Nanobody designs against a Bacillaceae PhoU domain-containing protein

An aspartate on a helix of the target, a PhoU domain-containing protein from Bacillaceae, lay between a greasy patch and a group of glutamates. A nanobody was modelled across this site. All structures and outcomes here were computed, not measured, and real binding may differ.

Target: MQGEEKLIKALYLCGEDCSSTAIEAFAAANAGEIELAHKKLKEADDSYNCGRAIQLSIIKDTDGKGYREKVLAENYLLLAMNMNNMVREYVRSL

Starting nanobody: QVQLVESGGGLVQAGGSLRLSCAASGSIFSSSAIGWYRQAPGKQRELVAAIVTSRSTLYADSVKGRFTLSRDNAKNTVYLQMNSLKPEDTAVYYCNVGFGSSYWGQGTQVTVSS

Co-folded model of the target and the binder:
Amino acid sequence: MQGEEKLIKALYLCGEDCSSTAIEAFAAANAGEIELAHKKLKEADDSYNCGRAIQLSIIKDTDGKGYREKVLAENYLLLAMNMNNMVREYVRSL
Amino acid sequence: QVQLVESGGGLVQAGGSLRLSCAASGSIFSSSAIGWYRQAPGKQRELVAAIVTSRSTLYADSVKGRFTLSRDNAKNTVYLQMNSLKPEDTAVYYCNVGFGSSYWGQGTQVTVSS
């Protein structure tokens, strides 16, 4: 299903963007740019929230065919948010 | 109070170009995925292009390379530049947020003649 494939790809993109932006926030904090770090943490949160909305849409319409790919993408998104949360706590500790 | 207003549709010959506009309220524009969908008579509504995050954009395979999605944050507007139009692109085009989770508007008709 082309539509479902694009939704799963969008879910992966949200996870990639969340985690890469969180890493940038970590680097900004280490460079002393705390305001930039917070801006990037917010951007990472937005990427995660977009992924959550996609996840809920796929659950309603999923056949068994893409189930494994959906679960992998969902786990990827979860791990990205966990990374963002860890970076947030690091930044707060400064 | 999410309001999305589509405009820019029309009649164009095959090979021509059109630019669609989607004007959104400021609060939802910067924090939401915004995409274009289309529905031809007798077909299901399909995703055409979407800004997924601040960094990532998706296109349907059928329009990739011909359509370009862009965002103007100062105007709270998303544009869909449609080039090399084909009769198969004829449809009512809609914009929406959250991958179809908001209200669907009236849309804007795009008709491509051969």
């Amino acid at each position: 299903m082309q539509g479902e494939e694009k939704l799963i790809k969008a879910l992966y993109l949200c996870g990639e963007d969340c985690s890469s932006t969180a890493i940038e926030a970590f680097a900004a904090a280490n460079a002393g740019e705390i305001e930039l770090a917070h801006k990037k943490l917010k951007e990472a949160d937005d990427s995660y929230n977009c992924g959550r909305a996609i996840q809920l849409s796929i659950i309603k319409d999923t056949d068994g065919k893409g189930y494994r790919e959906k679960v992998l993408a969902e786990n990827y998104l979860l791990l990205a948010m966990n990374m963002n949360n860890m970076v947030r706590e690091y930044v707060r500790s400064l | 109070q999410v309001q999305l207003v589509e405009s820019g549709g029309g009649l164009v010959q095959a090979g021509g170009s059109l630019r669609l506009s989607c004007a959104a309220s400021g609060s939802i524009f910067s924090s939401s995925a915004i995409g274009w969908y289309r529905q031809a008579p007798g077909k299901q509504r399909e995703l055409v292009a979407a800004i997924v995050t601040s960094r990532s954009t998706l296109y349907a395979d059928s329009v990739k390379g011909r359509f370009t999605l862009s965002r103007d944050n100062a105007k709270n507007t998303v544009y869909l530049q449609m080039n090399s139009l084909k009769p198969e692109d004829t449809a009512v085009y809609y914009c929406n947020v959250g991958f179809g989770s908001s209200y669907w508007g009236q849309g804007t008709q795009v008709t491509v003649s051969s």

Numbering runs sequentially along each chain, not by an antibody scheme. That aspartate, the target's Asp17, accepted hydrogen bonds from Thr53 and Ser56 in the nanobody's CDR2, while CDR3 lay against the target's Leu7, Ala10 and Ile54. Each design was made from the best so far, the incumbent, and compared with it. Mutated residues always belong to the nanobody, and their contacts to the target.

1. The first design had phenylalanine in place of Leu58, a CDR2 residue that rested against the target's Lys6 and Lys9. With this mutation, the target was predicted to be engaged far worse than by the incumbent. No reliable complex emerged. A rigid ring may have been too bulky to lie along the lysine side chains as leucine did.

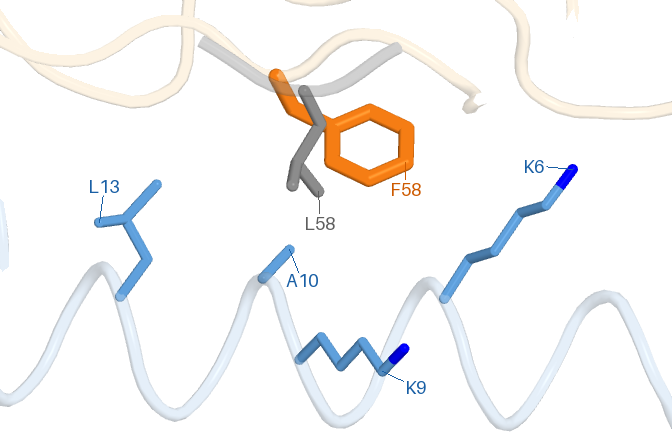
Phenylalanine (new side chain, orange) in place of Leu58 (old side chain, gray), with the target's Lys6, Lys9, Ala10 and Leu13 in blue. The close-ups each come from a single predicted structure, whose polar contacts are dashed; the discussion ignores those that don't recur across predictions.

2. Glycine went in place of the same Leu58, removing the side chain that met Lys6 and Lys9. Our calculations indicated that this strongly disfavored complex formation, and they settled on no binding position. With both a larger and a smaller residue faring badly, the site seemed to need a nonpolar group of about leucine's size and shape.

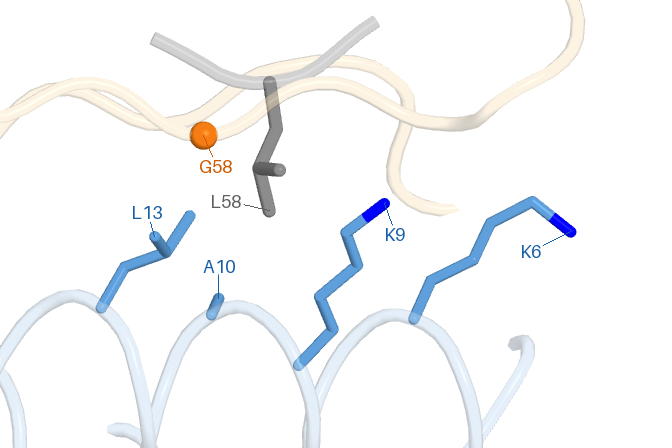
Glycine in place of Leu58, near the target's Lys6, Lys9, Ala10 and Leu13.

3. This design had valine in place of Ser54, asparagine in place of Arg55 and arginine in place of Phe99. Ser54 had hydrogen-bonded to the target's Glu43. Arg55 had lain against Asp17 and Thr21, hydrogen-bonded to Thr21 and formed salt bridges with Glu24 and Glu43, despite the like charge of Lys40 nearby. Phe99, in CDR3, had covered Leu7, Ala10 and Ile54. The mutations made predicted binding much weaker, leaving the placement uncertain. Lost polar bonds or a charge on the greasy patch could each have been responsible.

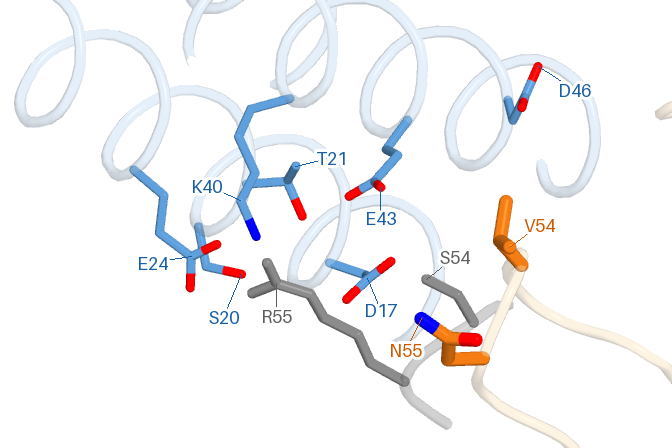
Asparagine in place of Arg55 and valine in place of Ser54, with target residues including Asp17, Thr21, Glu24 and Glu43.

4. Leucine was put in place of Tyr59, a CDR2 residue that only grazed the target's Lys6. Predicted binding moved in neither direction, and the incumbent stayed. Leucine grazed Lys6 too, suggesting that the ring had contributed little at this edge.

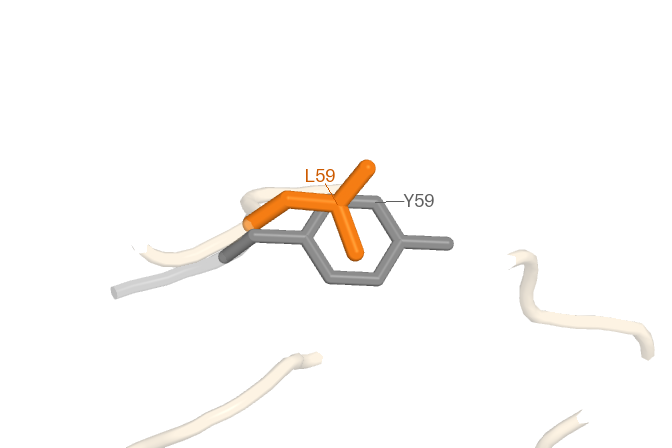
Leucine in place of Tyr59, with no target residue close enough to be drawn.

5. Leucine went in place of Phe99, which sat on the target's Leu7, Ala10 and Ile54. The target was predicted to be engaged better than by the incumbent, and Leu99 was carried forward. It kept Leu7 and Ile54 but gave up Ala10. Leucine may have fitted more easily between the aliphatic side chains, though the contacts alone did not explain the gain.

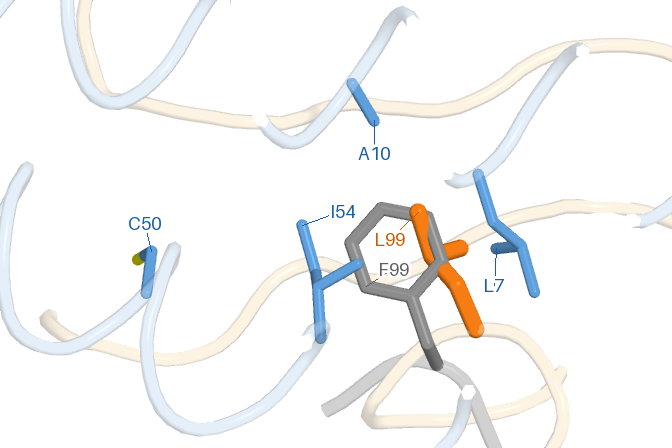
Leucine in place of Phe99, with the target's Leu7, Ala10, Cys50 and Ile54.

6. Glutamate was put in place of Ser102, a CDR3 residue with no lasting target contact. The calculations indicated that this was about neutral toward complex formation, and it was not kept. Glutamate also stayed clear of the target, probably leaving its charge in solvent.

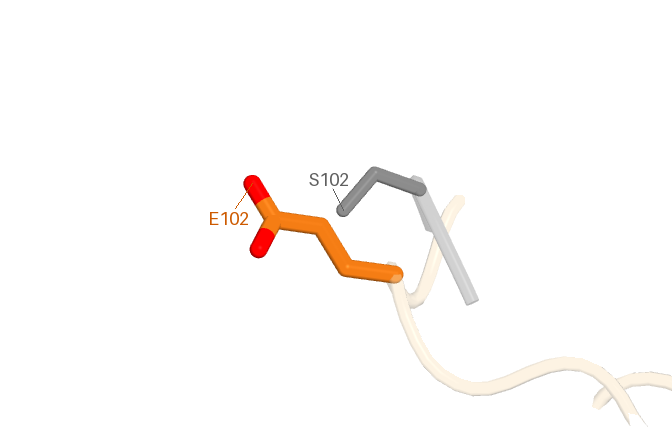
Glutamate in place of Ser102, with no target residue near enough to show.

7. This design had phenylalanine in place of Ser32, histidine in place of Arg55 and glutamine in place of Leu58. Ser32, in CDR1, had brushed the target's Cys50, Arg55 had paired with Glu24 and Glu43, and Leu58 had lain on Lys9, Ala10 and Leu13 in the incumbent. Together they made predicted binding much weaker, with no dependable complex. Histidine is short and mostly uncharged, and glutamine is polar for a nonpolar seat, but neither effect was isolated.

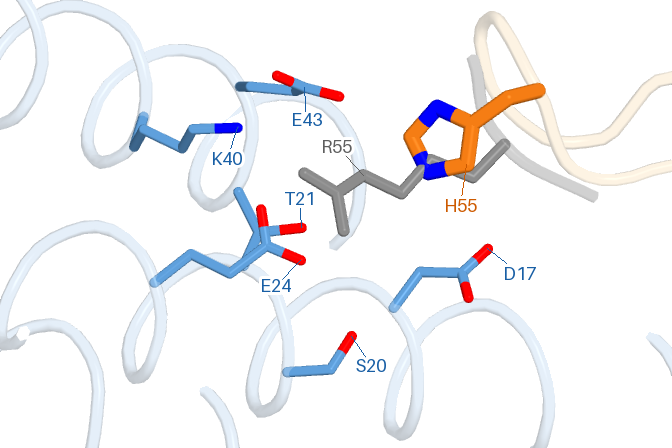
Histidine in place of Arg55, with the variant laid onto the earlier design's pose near the target's Asp17, Thr21, Glu24 and Glu43.

8. Phenylalanine went in place of Val52, the CDR2 residue against the target's Ala10. The predicted direction for binding was steeply downward, and the nanobody could not be placed with confidence. Valine sat close to the helix surface, where there was probably no room for a ring.

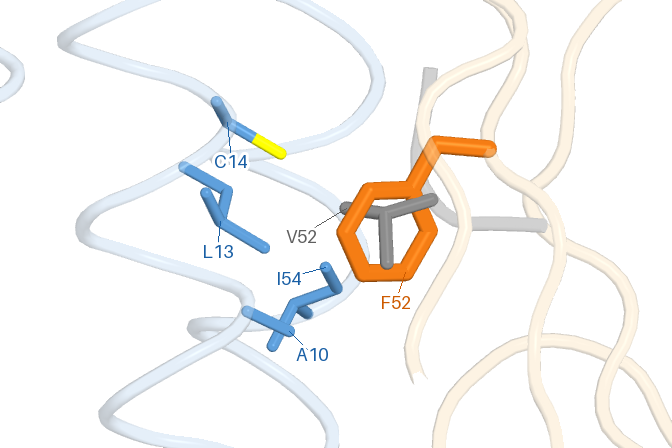
Phenylalanine in place of Val52, with the variant overlaid on the earlier design's pose beside the target's Ala10, Leu13, Cys14 and Ile54.

9. The mutations were alanine in place of Ser31, leucine in place of Ala33 and tyrosine in place of Arg55. In CDR1, Ser31 had skimmed the target's Asp46, Asn49 and Cys50, and Ala33 had pressed on Ile54. Arg55 had supplied the salt bridges. The target was predicted to be engaged far worse than by the incumbent, in no settled orientation. Tyrosine could not replace arginine's charge, and leucine may also have crowded Ile54.

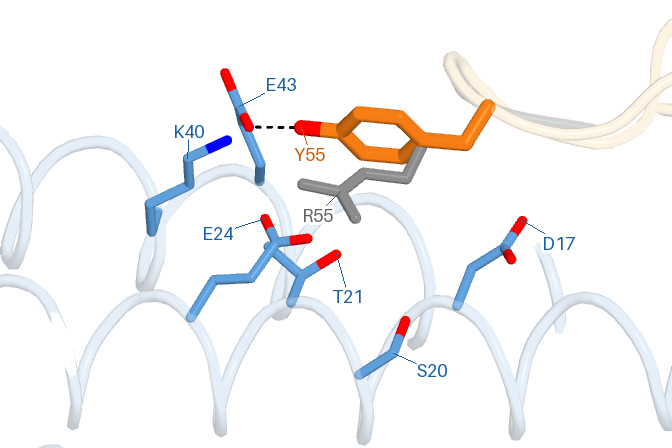
Tyrosine in place of Arg55, with target residues including Asp17, Thr21, Glu24 and Glu43.

10. This design had threonine in place of Ser54, tyrosine in place of Arg55 and isoleucine in place of Leu99. The first two positions had bonded to the target's Glu43, and Leu99 had lain on Leu7 and Ile54. Our calculations indicated that the set strongly disfavored complex formation, and gave no trustworthy structure. The lost charge was again a suspect, although branching near the backbone at 54 or 99 could also have interfered.

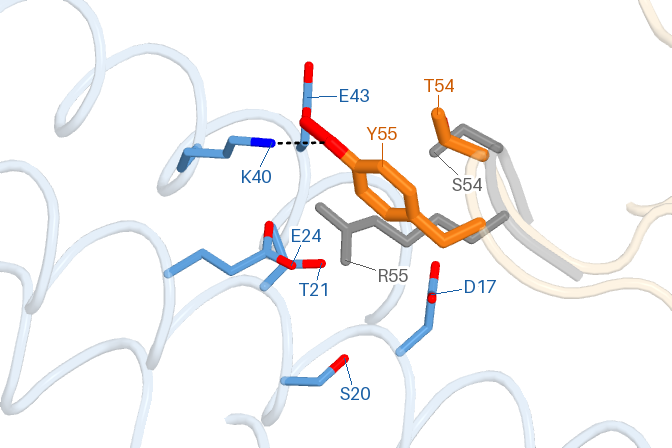
Tyrosine in place of Arg55 and threonine in place of Ser54, near the target's Thr21, Glu24, Lys40 and Glu43.

11. Asparagine went in place of Ser31, asparagine in place of Gly98 and phenylalanine in place of Leu99. Ser31 had been at the fringe, the backbone of Gly98 in CDR3 had hydrogen-bonded to the target's Ser57, and Leu99 had met Leu7 and Ile54. The mutations made predicted binding little different, and the incumbent stood. Asn31 stayed marginal, Asn98 kept the backbone bond while adding packing on Ala53, and Phe99 regained Ala10. A gain at 98 may have offset the return to phenylalanine.

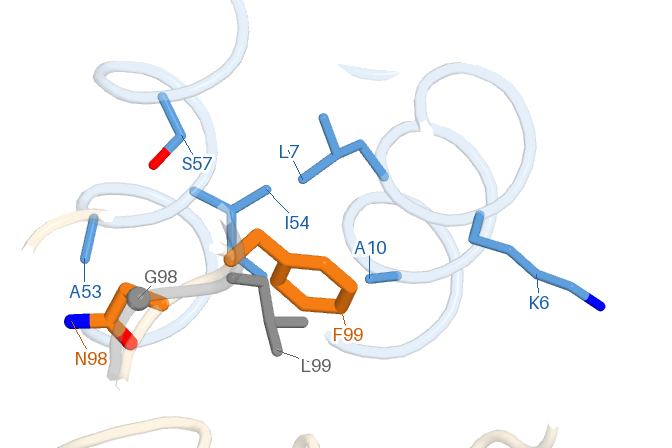
Phenylalanine in place of Leu99 and asparagine in place of Gly98, with target residues including Leu7, Ala10, Ala53, Ile54 and Ser57.

12. The mutations were histidine in place of Ser30, methionine in place of Ser32 and histidine in place of Arg55. These CDR1 serines had lightly touched the target's Asp46 and Cys50, respectively, while Arg55 had reached Thr21, Glu24 and Glu43. Predicted binding fell sharply, and no convincing complex formed. Because the serines contributed so little contact, losing arginine was the likeliest cause, though added bulk in CDR1 was not excluded.

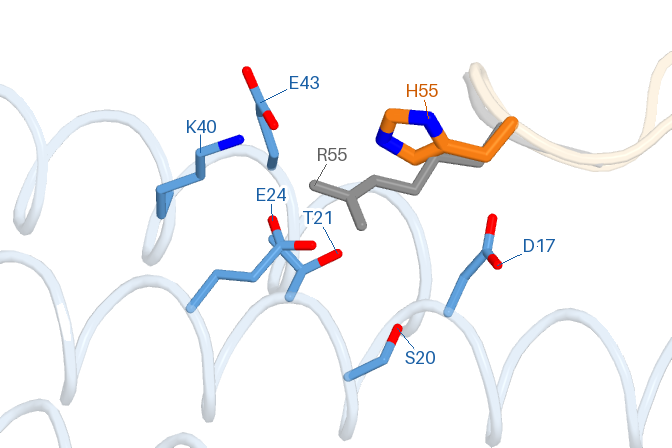
Histidine in place of Arg55, with target residues including Thr21, Glu24, Lys40 and Glu43.

13. This design had proline in place of Ala33, aspartate in place of Ser101 and glutamate in place of Ser102. Ala33 had rested on the target's Ile54, Ser101 in CDR3 had grazed Ser57, and Ser102 had made no regular contact. The target was predicted to be engaged far better than by the incumbent, and all three mutations were carried forward. Pro33 lay against Cys50 as well as Ile54, neither acidic residue held a contact, and Arg55 stopped packing on Asp17. Proline's compact ring may have filled space and stiffened CDR1. However, only Glu102 had been tried alone, without effect, so proline's share remained unknown.

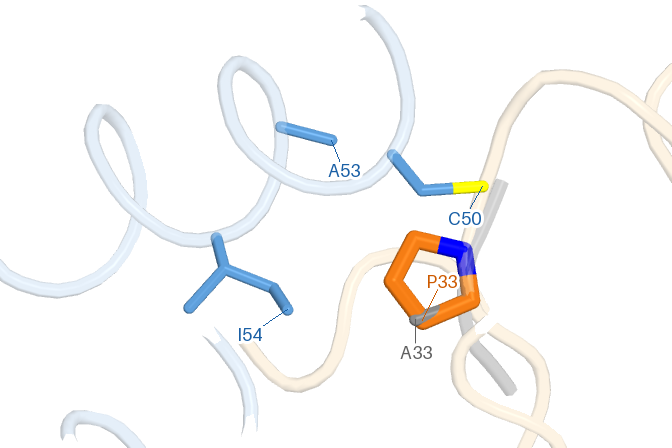
Proline in place of Ala33, with the target's Cys50, Ala53 and Ile54.

14. Serine went in place of Val52, glutamate in place of Ser56 and aspartate in place of Gly100. Val52 had met the target's Ala10, Ser56 had lain on Leu13 and hydrogen-bonded to Asp17, and Gly100 in CDR3 had brushed Ser57. The calculations indicated that these strongly disfavored complex formation, leaving the binding mode unresolved. Glutamate would have set a negative charge beside Asp17 where a donor had been, and serine offered less nonpolar surface than valine. Either could have contributed.

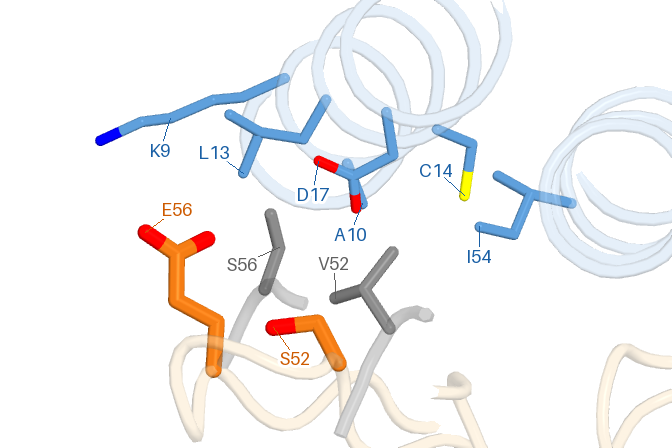
Serine in place of Val52 and glutamate in place of Ser56, with target residues including Ala10, Leu13 and Asp17.

15. The mutations were isoleucine in place of Phe29, arginine in place of Ser32 and aspartate in place of Gly98. Phe29, in CDR1, had made no lasting contact, Ser32 had skimmed the target's Cys50, and Gly98 had bonded through its backbone to Ser57. The set made predicted binding stronger, and this design became the incumbent. Ile29 and Arg32 held no contacts, while Asp98 kept the backbone bond and packed on Ala53. That added packing may have helped, but asparagine had made it in design 11 without a net gain, and changes in loop shape were also possible.

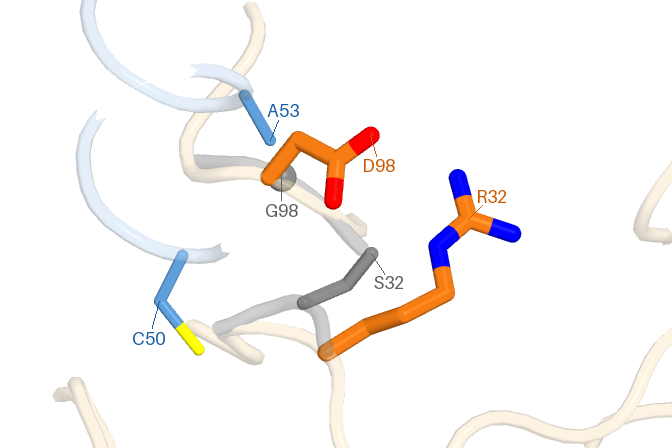
Aspartate in place of Gly98 and arginine in place of Ser32, with the target's Cys50 and Ala53.

16. Isoleucine was put in place of Thr53, which nestled against the target's Cys14, Asp17 and Ser47 and hydrogen-bonded to Asp17. The predicted effect on binding was sharply downward, with no reliable placement. Isoleucine kept the branching but was larger and lacked the hydroxyl, so it probably crowded the site and deprived the carboxylate of a partner.

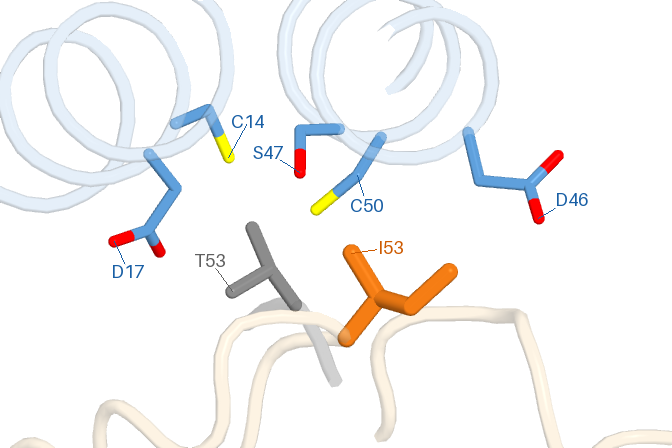
Isoleucine in place of Thr53, with the target's Cys14, Asp17, Asp46, Ser47 and Cys50.

17. This design had tryptophan in place of Pro33, lysine in place of Arg55 and valine in place of Ser56. Pro33 had lain on the target's Cys50 and Ile54, Arg55 had bonded to Thr21, Glu24 and Glu43, and Ser56 had met Leu13 and Asp17. The target was predicted to be engaged far worse than by the incumbent, and the complex was poorly defined. Lysine kept the charge but not arginine's broad hydrogen-bonding group. Tryptophan's bulk or the missing hydroxyl could equally have explained the result.

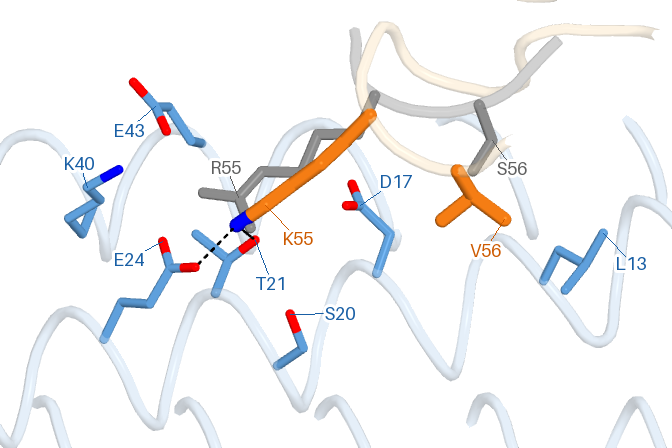
Lysine in place of Arg55 and valine in place of Ser56, with target residues including Leu13, Asp17, Thr21, Glu24 and Glu43.

18. Tryptophan went in place of Pro33, valine in place of Leu58 and valine in place of Asp101. Pro33 had covered the target's Cys50 and Ile54, Leu58 had spanned Lys9, Ala10 and Leu13, and Asp101 had only grazed Ser57 and Ile59. Our calculations indicated that the combination strongly disfavored complex formation, and no credible arrangement appeared. Tryptophan was plausibly too large for its seat, and valine at 58 too short.

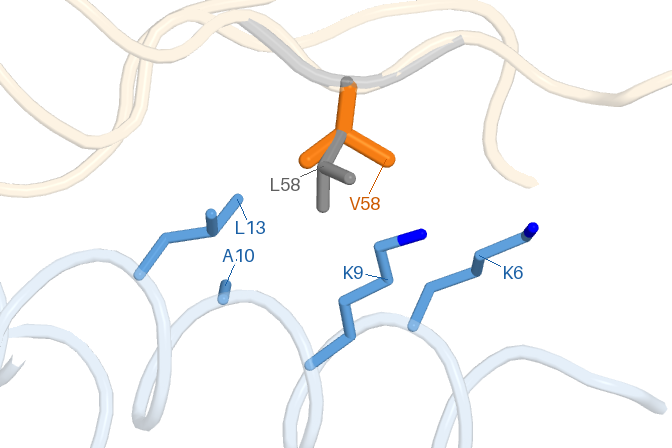
Valine in place of Leu58, with the variant laid onto the earlier design's pose near the target's Lys6, Lys9, Ala10 and Leu13.

19. The mutations were isoleucine in place of Val52, isoleucine in place of Leu99 and phenylalanine in place of Glu102. Val52 had rested on the target's Ala10 and Leu13, Leu99 on Leu7 and Ile54, and Glu102 had stayed clear. They made predicted binding much weaker. Yet both isoleucines kept their predecessors' partners, Phe102 gained packing on Ser57, and only the contact of the nanobody's Leu58 with Ala10 was lost. These small shifts did not explain so large a drop.

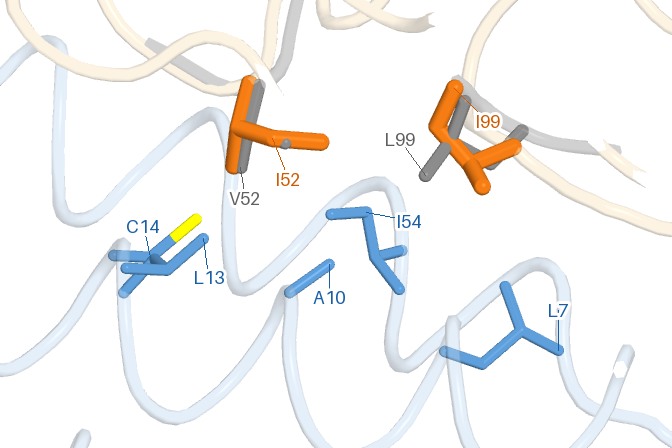
Isoleucine in place of both Val52 and Leu99, with the target's Leu7, Ala10, Leu13, Cys14 and Ile54.

Design 15 was the best overall, with a confidently modelled interface and far better predicted binding than the start. It carried Ile29, Arg32, Pro33, Asp98, Leu99, Asp101 and Glu102, with CDR2 unchanged.

Final nanobody: QVQLVESGGGLVQAGGSLRLSCAASGSIISSRPIGWYRQAPGKQRELVAAIVTSRSTLYADSVKGRFTLSRDNAKNTVYLQMNSLKPEDTAVYYCNVDLGDEYWGQGTQVTVSS

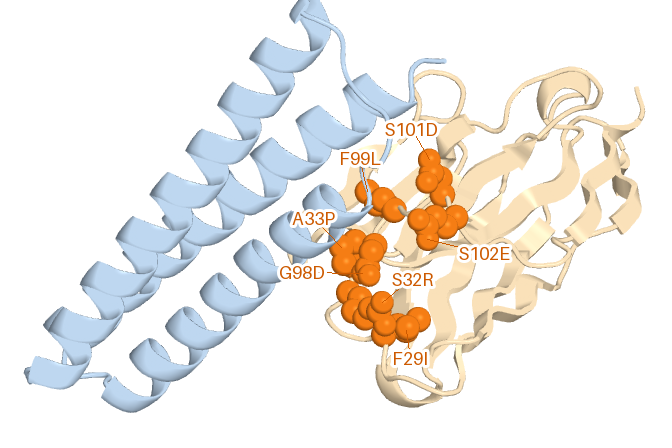
The final complex, with the target pale blue, the nanobody pale orange and side chains differing from the start as orange spheres.

The predictions favored small hydroxyl side chains at nanobody positions 53 and 56 for the target's Asp17, and at 54 for Glu43. They favored arginine at 55, reaching Thr21, Glu24 and Glu43. Of these positions only 53 was mutated alone, so the evidence for the others was indirect.

On the nonpolar surface, the predictions favored closely fitted side chains: valine at 52 on the target's Ala10 and Leu13, leucine at 58 along Lys9, Ala10 and Leu13, and leucine at 99 on Leu7 and Ile54. Proline at 33 against Cys50 and Ile54, and aspartate at 98 against Ala53 with its backbone bonded to Ser57, belonged to favored combinations. The peripheral positions 59 and 102 each tolerated a single mutation.

The clearest things to avoid were phenylalanine at 52 or 58, glycine at 58 and isoleucine at 53. Designs with large residues at 33, an acid facing the target's Asp17 or any tested replacement for Arg55 were also predicted to bind much worse, though always alongside other mutations.